Student: What is the starting design, and how does it sit?

The target is an AraC-type arabinose-binding/dimerisation domain-containing protein: MPRLIASPTVVQAAGNKPKRIEEFVGRVNTQTEGVSVARMKSPPGWIEPGQRPDFEEITVVLQGTVRVHHEAGVLEVPAGQAVITAPGEWVKYETPDGAEYIAICLPAFSPDTVHRDETP

The binder is a nanobody, numbered sequentially along its chain: EVQLVESGGGLVQAGGSLRLSCAASGSISSDSIMGWYRQAPGKQRVVVASIYTDGITQYSNSVKGRFTISRDNAKNTVYLQMNSLKPEDTAVYYCWLWDGIGSDYWGQGTQVTVSS

Structure prediction before any mutation:
Amino acid sequence: MPRLIASPTVVQAAGNKPKRIEEFVGRVNTQTEGVSVARMKSPPGWIEPGQRPDFEEITVVLQGTVRVHHEAGVLEVPAGQAVITAPGEWVKYETPDGAEYIAICLPAFSPDTVHRDETP
Amino acid sequence: EVQLVESGGGLVQAGGSLRLSCAASGSISSDSIMGWYRQAPGKQRVVVASIYTDGITQYSNSVKGRFTISRDNAKNTVYLQMNSLKPEDTAVYYCWLWDGIGSDYWGQGTQVTVSS
């Protein structure tokens, strides 16, 4: 039987500016551990601390560009493209011109598994 | 386009209170974020508190328990109740809004000075 998720739960974001995170599936909204799916709306100039998560993350960019810093350089992910980051990989995200994107984490996102650097 | 007008800043003794307010003009979406930043002399502008339309709030560690952010969605107005003020809270306080699309918006800033 298909299950309607009538509304997401808005969760708090890391970074230098507030952004909107709507978790549709995950530990908070649906008590799901295997995967999380969230819609992200980040303002221009948003940047967060680097992280070395225990989870795989897939980011599908719907509008704007997500900039991904990694140990070997910088990747720009514009609208219509996506990026996969592996568990244990160091990454740092920013949205210089703002962006809307979907973040999928496997297993589900948790503050305990994201392993963010100390800011700044 | 949106304009933000702040008020409520001023000079206050340590331990005192101030209440900042900021009214937003224009059309604001139901998933907007409003907030307050501050900039002390010689320092970067940093977020102090933010609030979503559904009332979820976030505070910097330096103000938790002393400051309370609130918003009136019908008036598109955000408030910052600042209690137990310290000299370290001296800064220009800026209202901030992001409507979830395009650019974010800033107020002109209001000076808060806390004397010892």
């Amino acid at each position: 039987m298909p299950r309607l998720i009538a509304s997401p739960t808005v969760v708090q974001a890391a970074g230098n500016k507030p952004k909107r995170i709507e978790e549709f599936v995950g530990r908070v909204n649906t008590q799901t551990e295997g995967v999380s799916v969230a819609r992200m709306k980040s303002p221009p100039g948003w940047i967060e601390p680097g992280q070395r998560p225990d989870f795989e993350e897939i980011t599908v960019v719907l509008q704007g560009t997500v900039r991904v810093h990694h140990e070997a350089g910088v990747l720009e992910v514009p609208a219509g493209q996506a990026v996969i980051t592996a568990p244990g990989e160091w990454v740092k995200y920013e949205t210089p011109d703002g962006a809307e994107y979907i973040a999928i984490c496997l297993p589900a996102f948790s503050p305990d598994t994201v392993h963010r650097d100390e800011t700044p | 386009e949106v304009q933000l007008v702040e008020s409520g800043g001023g000079l206050v003794q340590a331990g005192g209170s101030l209440r900042l307010s900021c009214a937003a003009s224009g059309s604001i979406s139901s998933d907007s974020i409003m907030g307050w930043y501050r900039q002390a002399p010689g320092k970067q502008r940093v977020v102090v508190a933010s609030i979503y339309t559904d009332g979820i709030t976030q505070y910097s560690n330096s103000v938790k328990g002393r400051f309370t952010i609130s918003r009136d969605n019908a008036k598109n107005t955000v408030y910052l109740q600042m209690n137990s003020l310290k000299p370290e809270d001296t800064a220009v306080y800026y209202c901030w809004l992001w409507d979830g699309i395009g650019s974010d918006y800033w107020g002109q800033g209001t000076q808060v000075t806390v004397s010892s």

Tutor: Structures and changes in binding alike are predictions, not measurements. The binder's Ile33, Tyr37, Val47, Ser50 and Trp96 gather around Pro18, in a target loop. Its CDR2 reaches target Val10, Gln12 and Arg20, while Trp98 in CDR3 lies along target residues 41 to 44. Binder Asp31 and Asp104 form salt bridges with target Lys41 and Lys17, respectively.

Student: What does the first step, p.Ile33Val + p.Gln58Asn, do?

Tutor: It is far inferior by the score. In the parent, Ile33 of CDR1 rests on target Pro18 and Lys19, and Gln58 of CDR2 on target Gln12. Both side chains shorten and may fall out of reach, but no reliable pose emerges to show it.

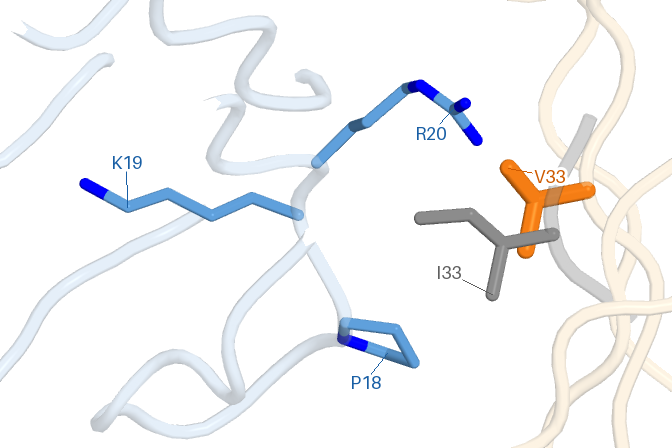
Binder p.Ile33Val near target Pro18, Lys19 and Arg20, with the old side chain gray, the new one orange and target residues blue. Dashes in these pictures mark polar contacts in a single prediction; the description keeps to bonds found in a majority of the models.

Student: And p.Asp104Tyr, in CDR3?

Tutor: By the score it is greatly inferior, and its placement is uncertain. Tyrosine lacks the charge that pairs Asp104 with target Lys17, so that salt bridge probably matters.

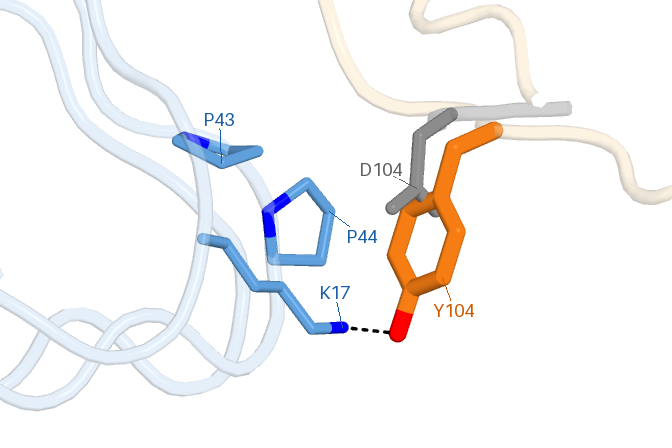
Binder p.Asp104Tyr with target Lys17, Pro43 and Pro44.

Student: What about p.Gly100Tyr + p.Ser103Arg + p.Asp104Ser?

Tutor: Again far inferior by the score, with no dependable pose. In the parent's CDR3, Gly100 only grazes target Lys41, and Ser103 target Pro44. Removing the acid facing Lys17 could be enough, though the added bulk and positive charge may contribute.

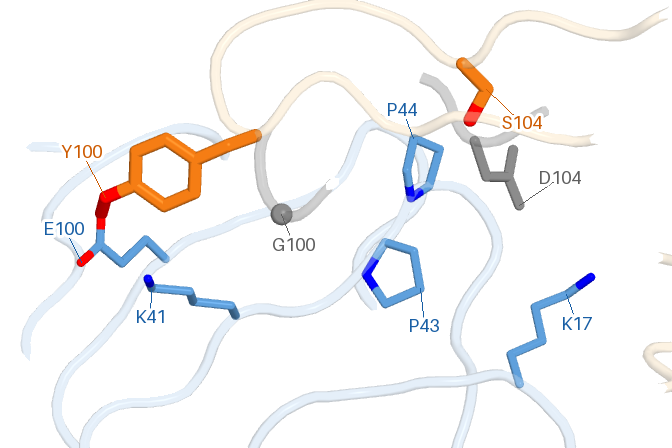
Binder p.Gly100Tyr and p.Asp104Ser with target Lys17, Lys41, Pro43, Pro44 and Glu100.

Student: How does p.Asp31Tyr fare in CDR1?

Tutor: It is inferior by the score, and the pose becomes doubtful. Asp31 sits near the like charge of target Glu22 but pairs with target Lys41. That attraction seems worth more than relieving the repulsion.

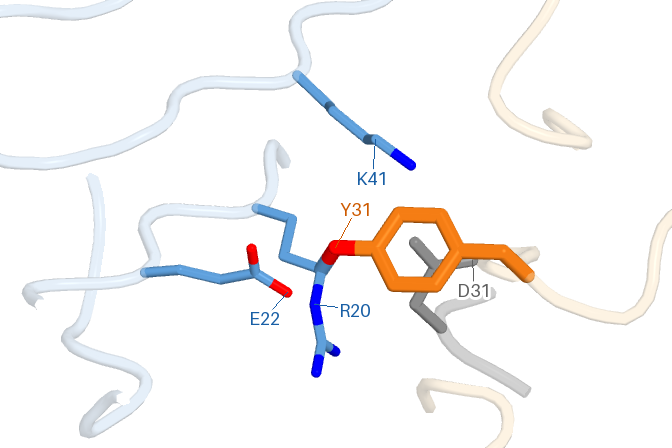
Binder p.Asp31Tyr with target Arg20, Glu22 and Lys41.

Student: And p.Tyr52Leu, in CDR2?

Tutor: This is superior by the score and becomes the parent. Tyr52 lies against target Val10 and Arg20 and hydrogen-bonds to the backbone of Lys19; leucine keeps only the Arg20 contact. The hydrogen bond appears dispensable, but fewer contacts don't explain the gain.

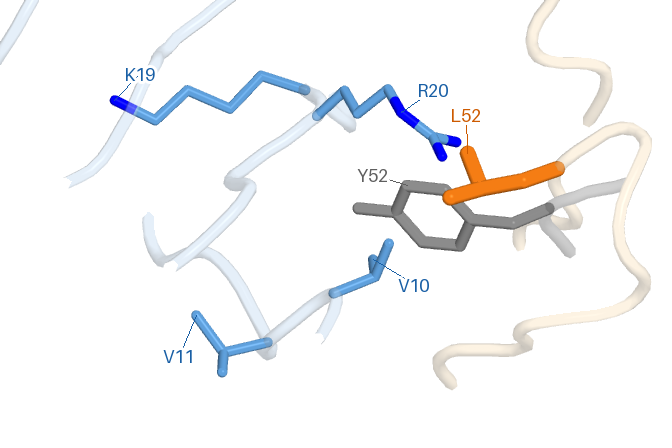
Binder p.Tyr52Leu with target Val10, Val11, Lys19 and Arg20.

Student: What comes of p.Leu52Phe + p.Gly102Asn?

Tutor: The pair is superior by the score, and both carry forward. Phe52 adds target Lys19 to the Arg20 contact, and a flat ring may suit the hydrocarbon stems of those side chains. Asn102 in CDR3 just brushes target Pro44, as glycine does. Neither substitution can be credited alone.

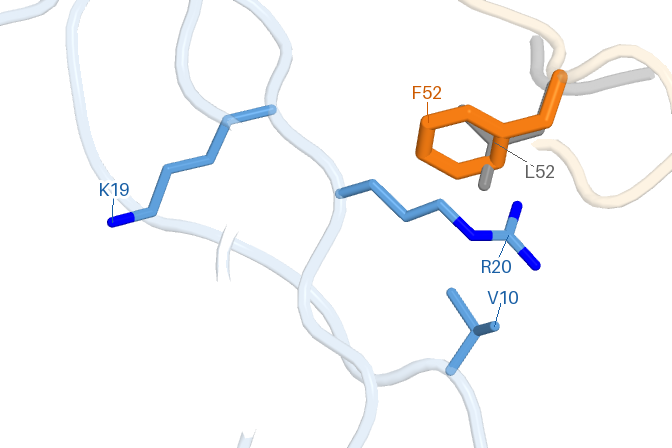
Binder p.Leu52Phe with target Val10, Lys19 and Arg20.

Student: What about p.Ile33Gln?

Tutor: It is much inferior by the score. Glutamine still touches target Pro18, but both it and binder Phe52 lose Lys19, although binder Gln58 gains a hydrogen bond to that residue's backbone. A polar amide probably fits this hydrocarbon surface less well than isoleucine.

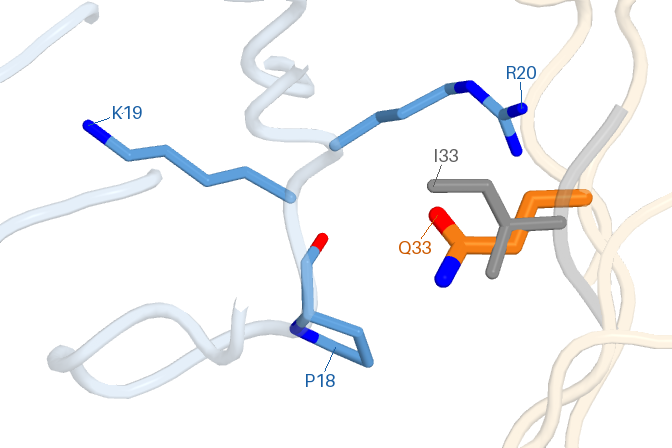
Binder p.Ile33Gln with target Pro18, Lys19 and Arg20.

Student: And p.Gln58Lys + p.Trp96Leu?

Tutor: By the score, far inferior, with no trustworthy pose. Trp96 in CDR3 spans target Pro18 and Pro43, which leucine may be too small to do. The new charge where Gln58 meets target Gln12 could also play a part.

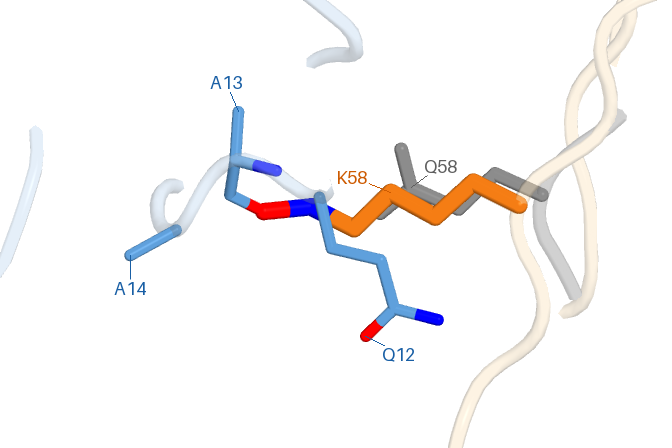
Binder p.Gln58Lys with target Gln12, Ala13 and Ala14.

Student: How about p.Gln58Arg + p.Trp98Phe + p.Asp104Glu?

Tutor: The result is superior by the score, so all three enter the parent. Arg58 trades packing on target Gln12 for glancing contact with Val10 through Gln12. Phe98 keeps target Ser42, Pro43 and Pro44 but gives up Lys41, against which binder Asp31 now packs. Glu104 preserves the salt bridge to target Lys17, while binder Phe52 loses Lys19. The smaller ring or longer acid may fit better, but their effects aren't separated.

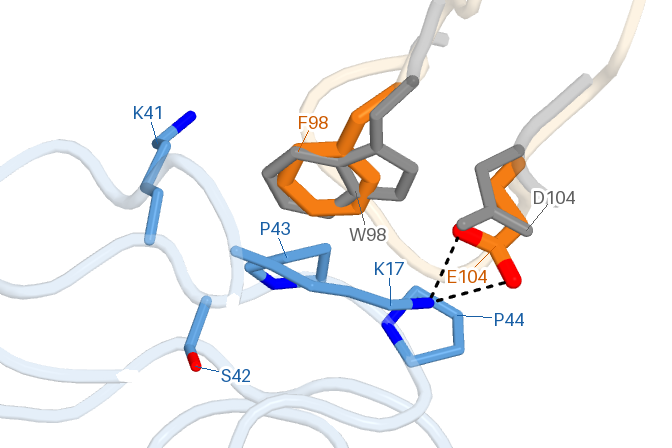
Binder p.Trp98Phe and p.Asp104Glu with target Lys17, Lys41, Ser42, Pro43 and Pro44.

Student: What happens with p.Ile33Leu + p.Ile56Thr + p.Arg58Ile?

Tutor: That combination is far inferior by the score and cannot be placed reliably. It alters the branching against target Pro18 and Lys19, puts a smaller, polar residue where CDR2's Ile56 meets target Val10, and removes the lightly touching arginine. Any of these might be responsible.

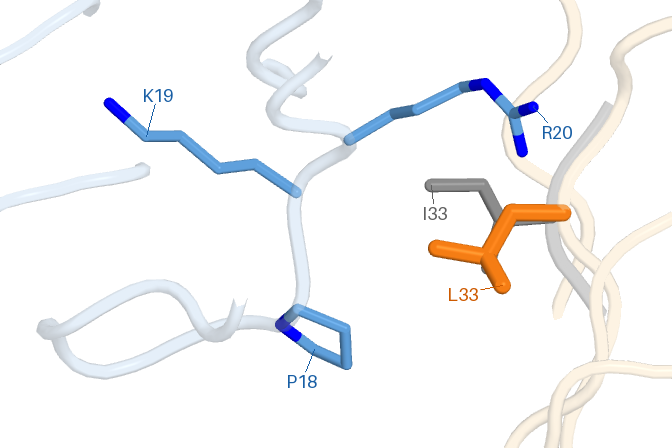
Binder p.Ile33Leu with target Pro18, Lys19 and Arg20.

Student: And p.Ile33Leu + p.Gly100Trp?

Tutor: It too is greatly inferior by the score, with an unresolved pose. Leucine's recurrence suggests that shape matters against target Pro18. However, replacing the glycine that skims target Lys41 with tryptophan could also distort CDR3.

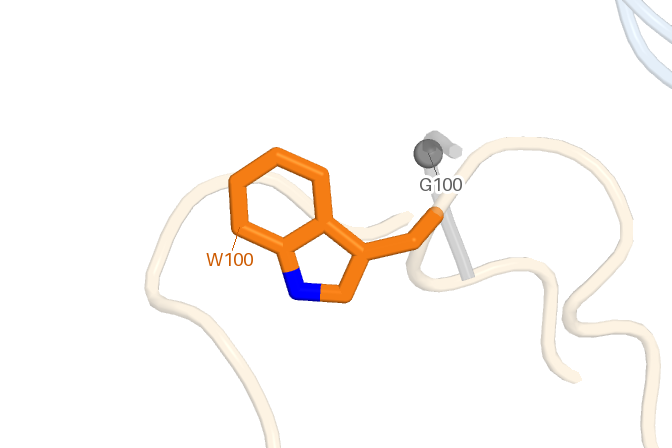
Binder p.Gly100Trp, with no target residue near enough to be drawn.

Student: What does p.Trp96Arg do?

Tutor: The score rates it far inferior, and no convincing pose is found. Aromatic rings stack well on prolines, and a flexible, charged arginine is probably a poor replacement against target Pro18 and Pro43.

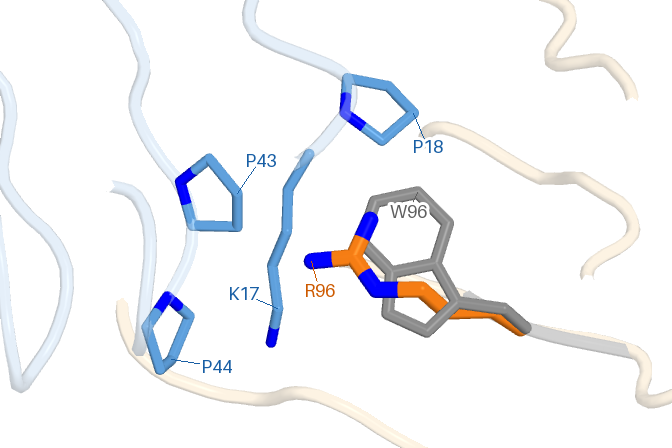
Binder p.Trp96Arg, laid onto the parent's pose, with target Lys17, Pro18, Pro43 and Pro44.

Student: And p.Ile56Met?

Tutor: It is inferior by the score. Methionine keeps target Val10 and adds Val11, but target Arg20 switches its salt bridge from binder Asp54 to Asp31, which now lies near the like charge of target Glu22. That rearrangement may outweigh the extra packing.

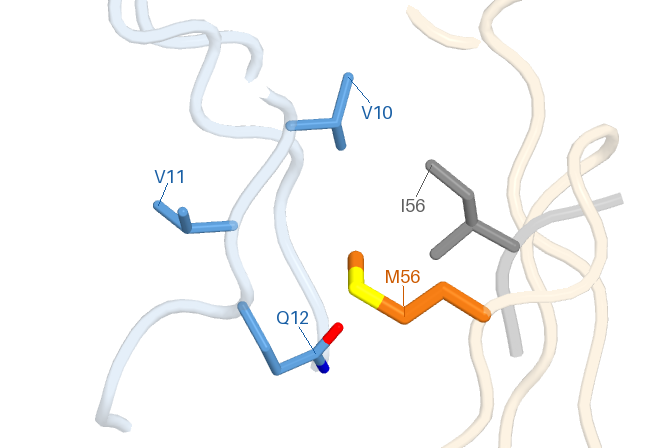
Binder p.Ile56Met with target Val10, Val11 and Gln12.

Student: What about p.Phe52Thr + p.Gly100Tyr?

Tutor: This pair is inferior by the score, by a wide margin. Phe52 rests on target Val10 and Arg20, which threonine scarcely reaches, and Tyr100 finds no lasting contact. Binder Asp31 and Ile33 now meet Arg20, Asp31 nears target Glu22, and binder Phe98 loses target Pro44. Position 52 may need nonpolar bulk, though the tyrosine could share the blame.

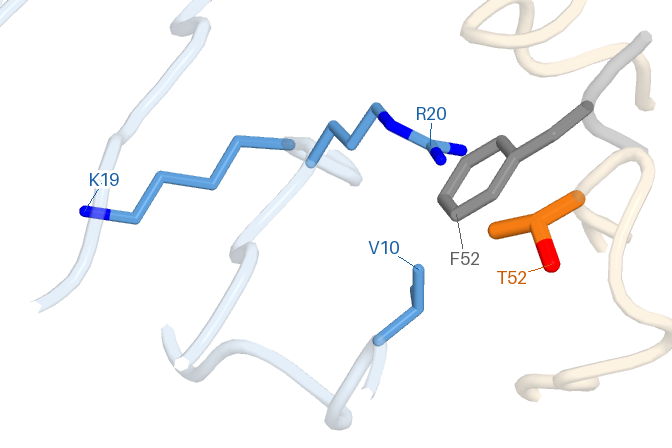
Binder p.Phe52Thr with target Val10, Lys19 and Arg20.

Student: How does p.Ile33Thr + p.Ser50Pro + p.Asp54Glu turn out?

Tutor: Far inferior by the score. Thr33 loses target Lys19 and hardly reaches Pro18, which binder Val47 also loses, though Pro50 keeps serine's contact there. Glu54 retains the bridge to target Arg20 and adds Val10, while binder Asp31 approaches target Glu22. Looser packing around Pro18 is a plausible cause, and proline may also strain the backbone.

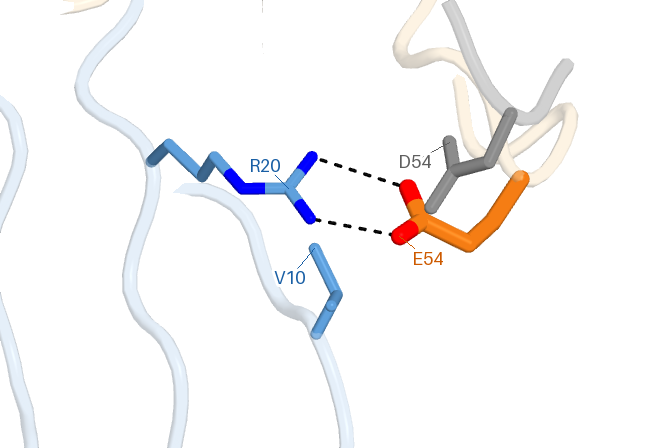
Binder p.Asp54Glu with target Val10 and Arg20.

Student: And p.Phe98Val + p.Asn102Asp?

Tutor: By the score it is much inferior. Valine keeps only Pro43 of the target's Ser42 to Pro44 stretch, while Asp102, like asparagine, brushes target Pro44 and Asp97. Binder Ile101 gains target Ala99, but Ile33 loses target Lys19 and Phe52 loses target Val10. Both the missing ring and an acid near Asp97 could hurt.

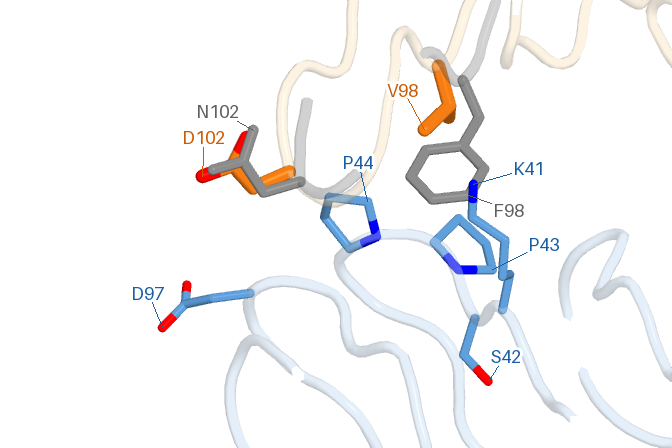
Binder p.Phe98Val and p.Asn102Asp with target Lys41, Ser42, Pro43, Pro44 and Asp97.

Student: Which design is best overall?

Tutor: The one carrying p.Tyr52Phe + p.Gln58Arg + p.Trp98Phe + p.Gly102Asn + p.Asp104Glu. It is far superior to the start by the score, and its interface is predicted with confidence.

Its sequence is: EVQLVESGGGLVQAGGSLRLSCAASGSISSDSIMGWYRQAPGKQRVVVASIFTDGITRYSNSVKGRFTISRDNAKNTVYLQMNSLKPEDTAVYYCWLFDGINSEYWGQGTQVTVSS

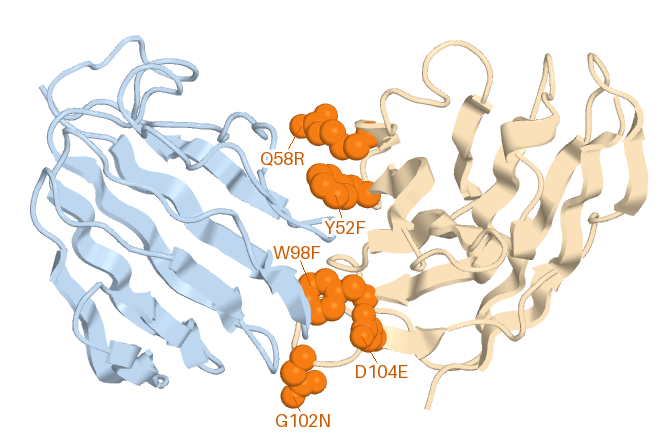
The final complex, with the target pale blue, the binder pale orange and side chains that differ from the start as orange spheres.

Student: So what does this target want from a binder?

Tutor: The predictions favor close packing around its prolines. Binder Ile33 and Trp96, alongside Val47 and Ser50, cover target Pro18, and Trp96 and an aromatic ring at 98 cover the Pro43 region. They also favor a sizeable nonpolar residue at 52, such as phenylalanine, against target Val10 and Arg20, and isoleucine at 56 against Val10. Acids at binder positions 31, 54 and 104 pair with target Lys41, Arg20 and Lys17, respectively.

They argue against removing the acids at 31 or 104 and against replacing Ile33 or Trp96. Small side chains at 52 or 98 and large rings at 100 also look unfavorable, though these appear only alongside other substitutions.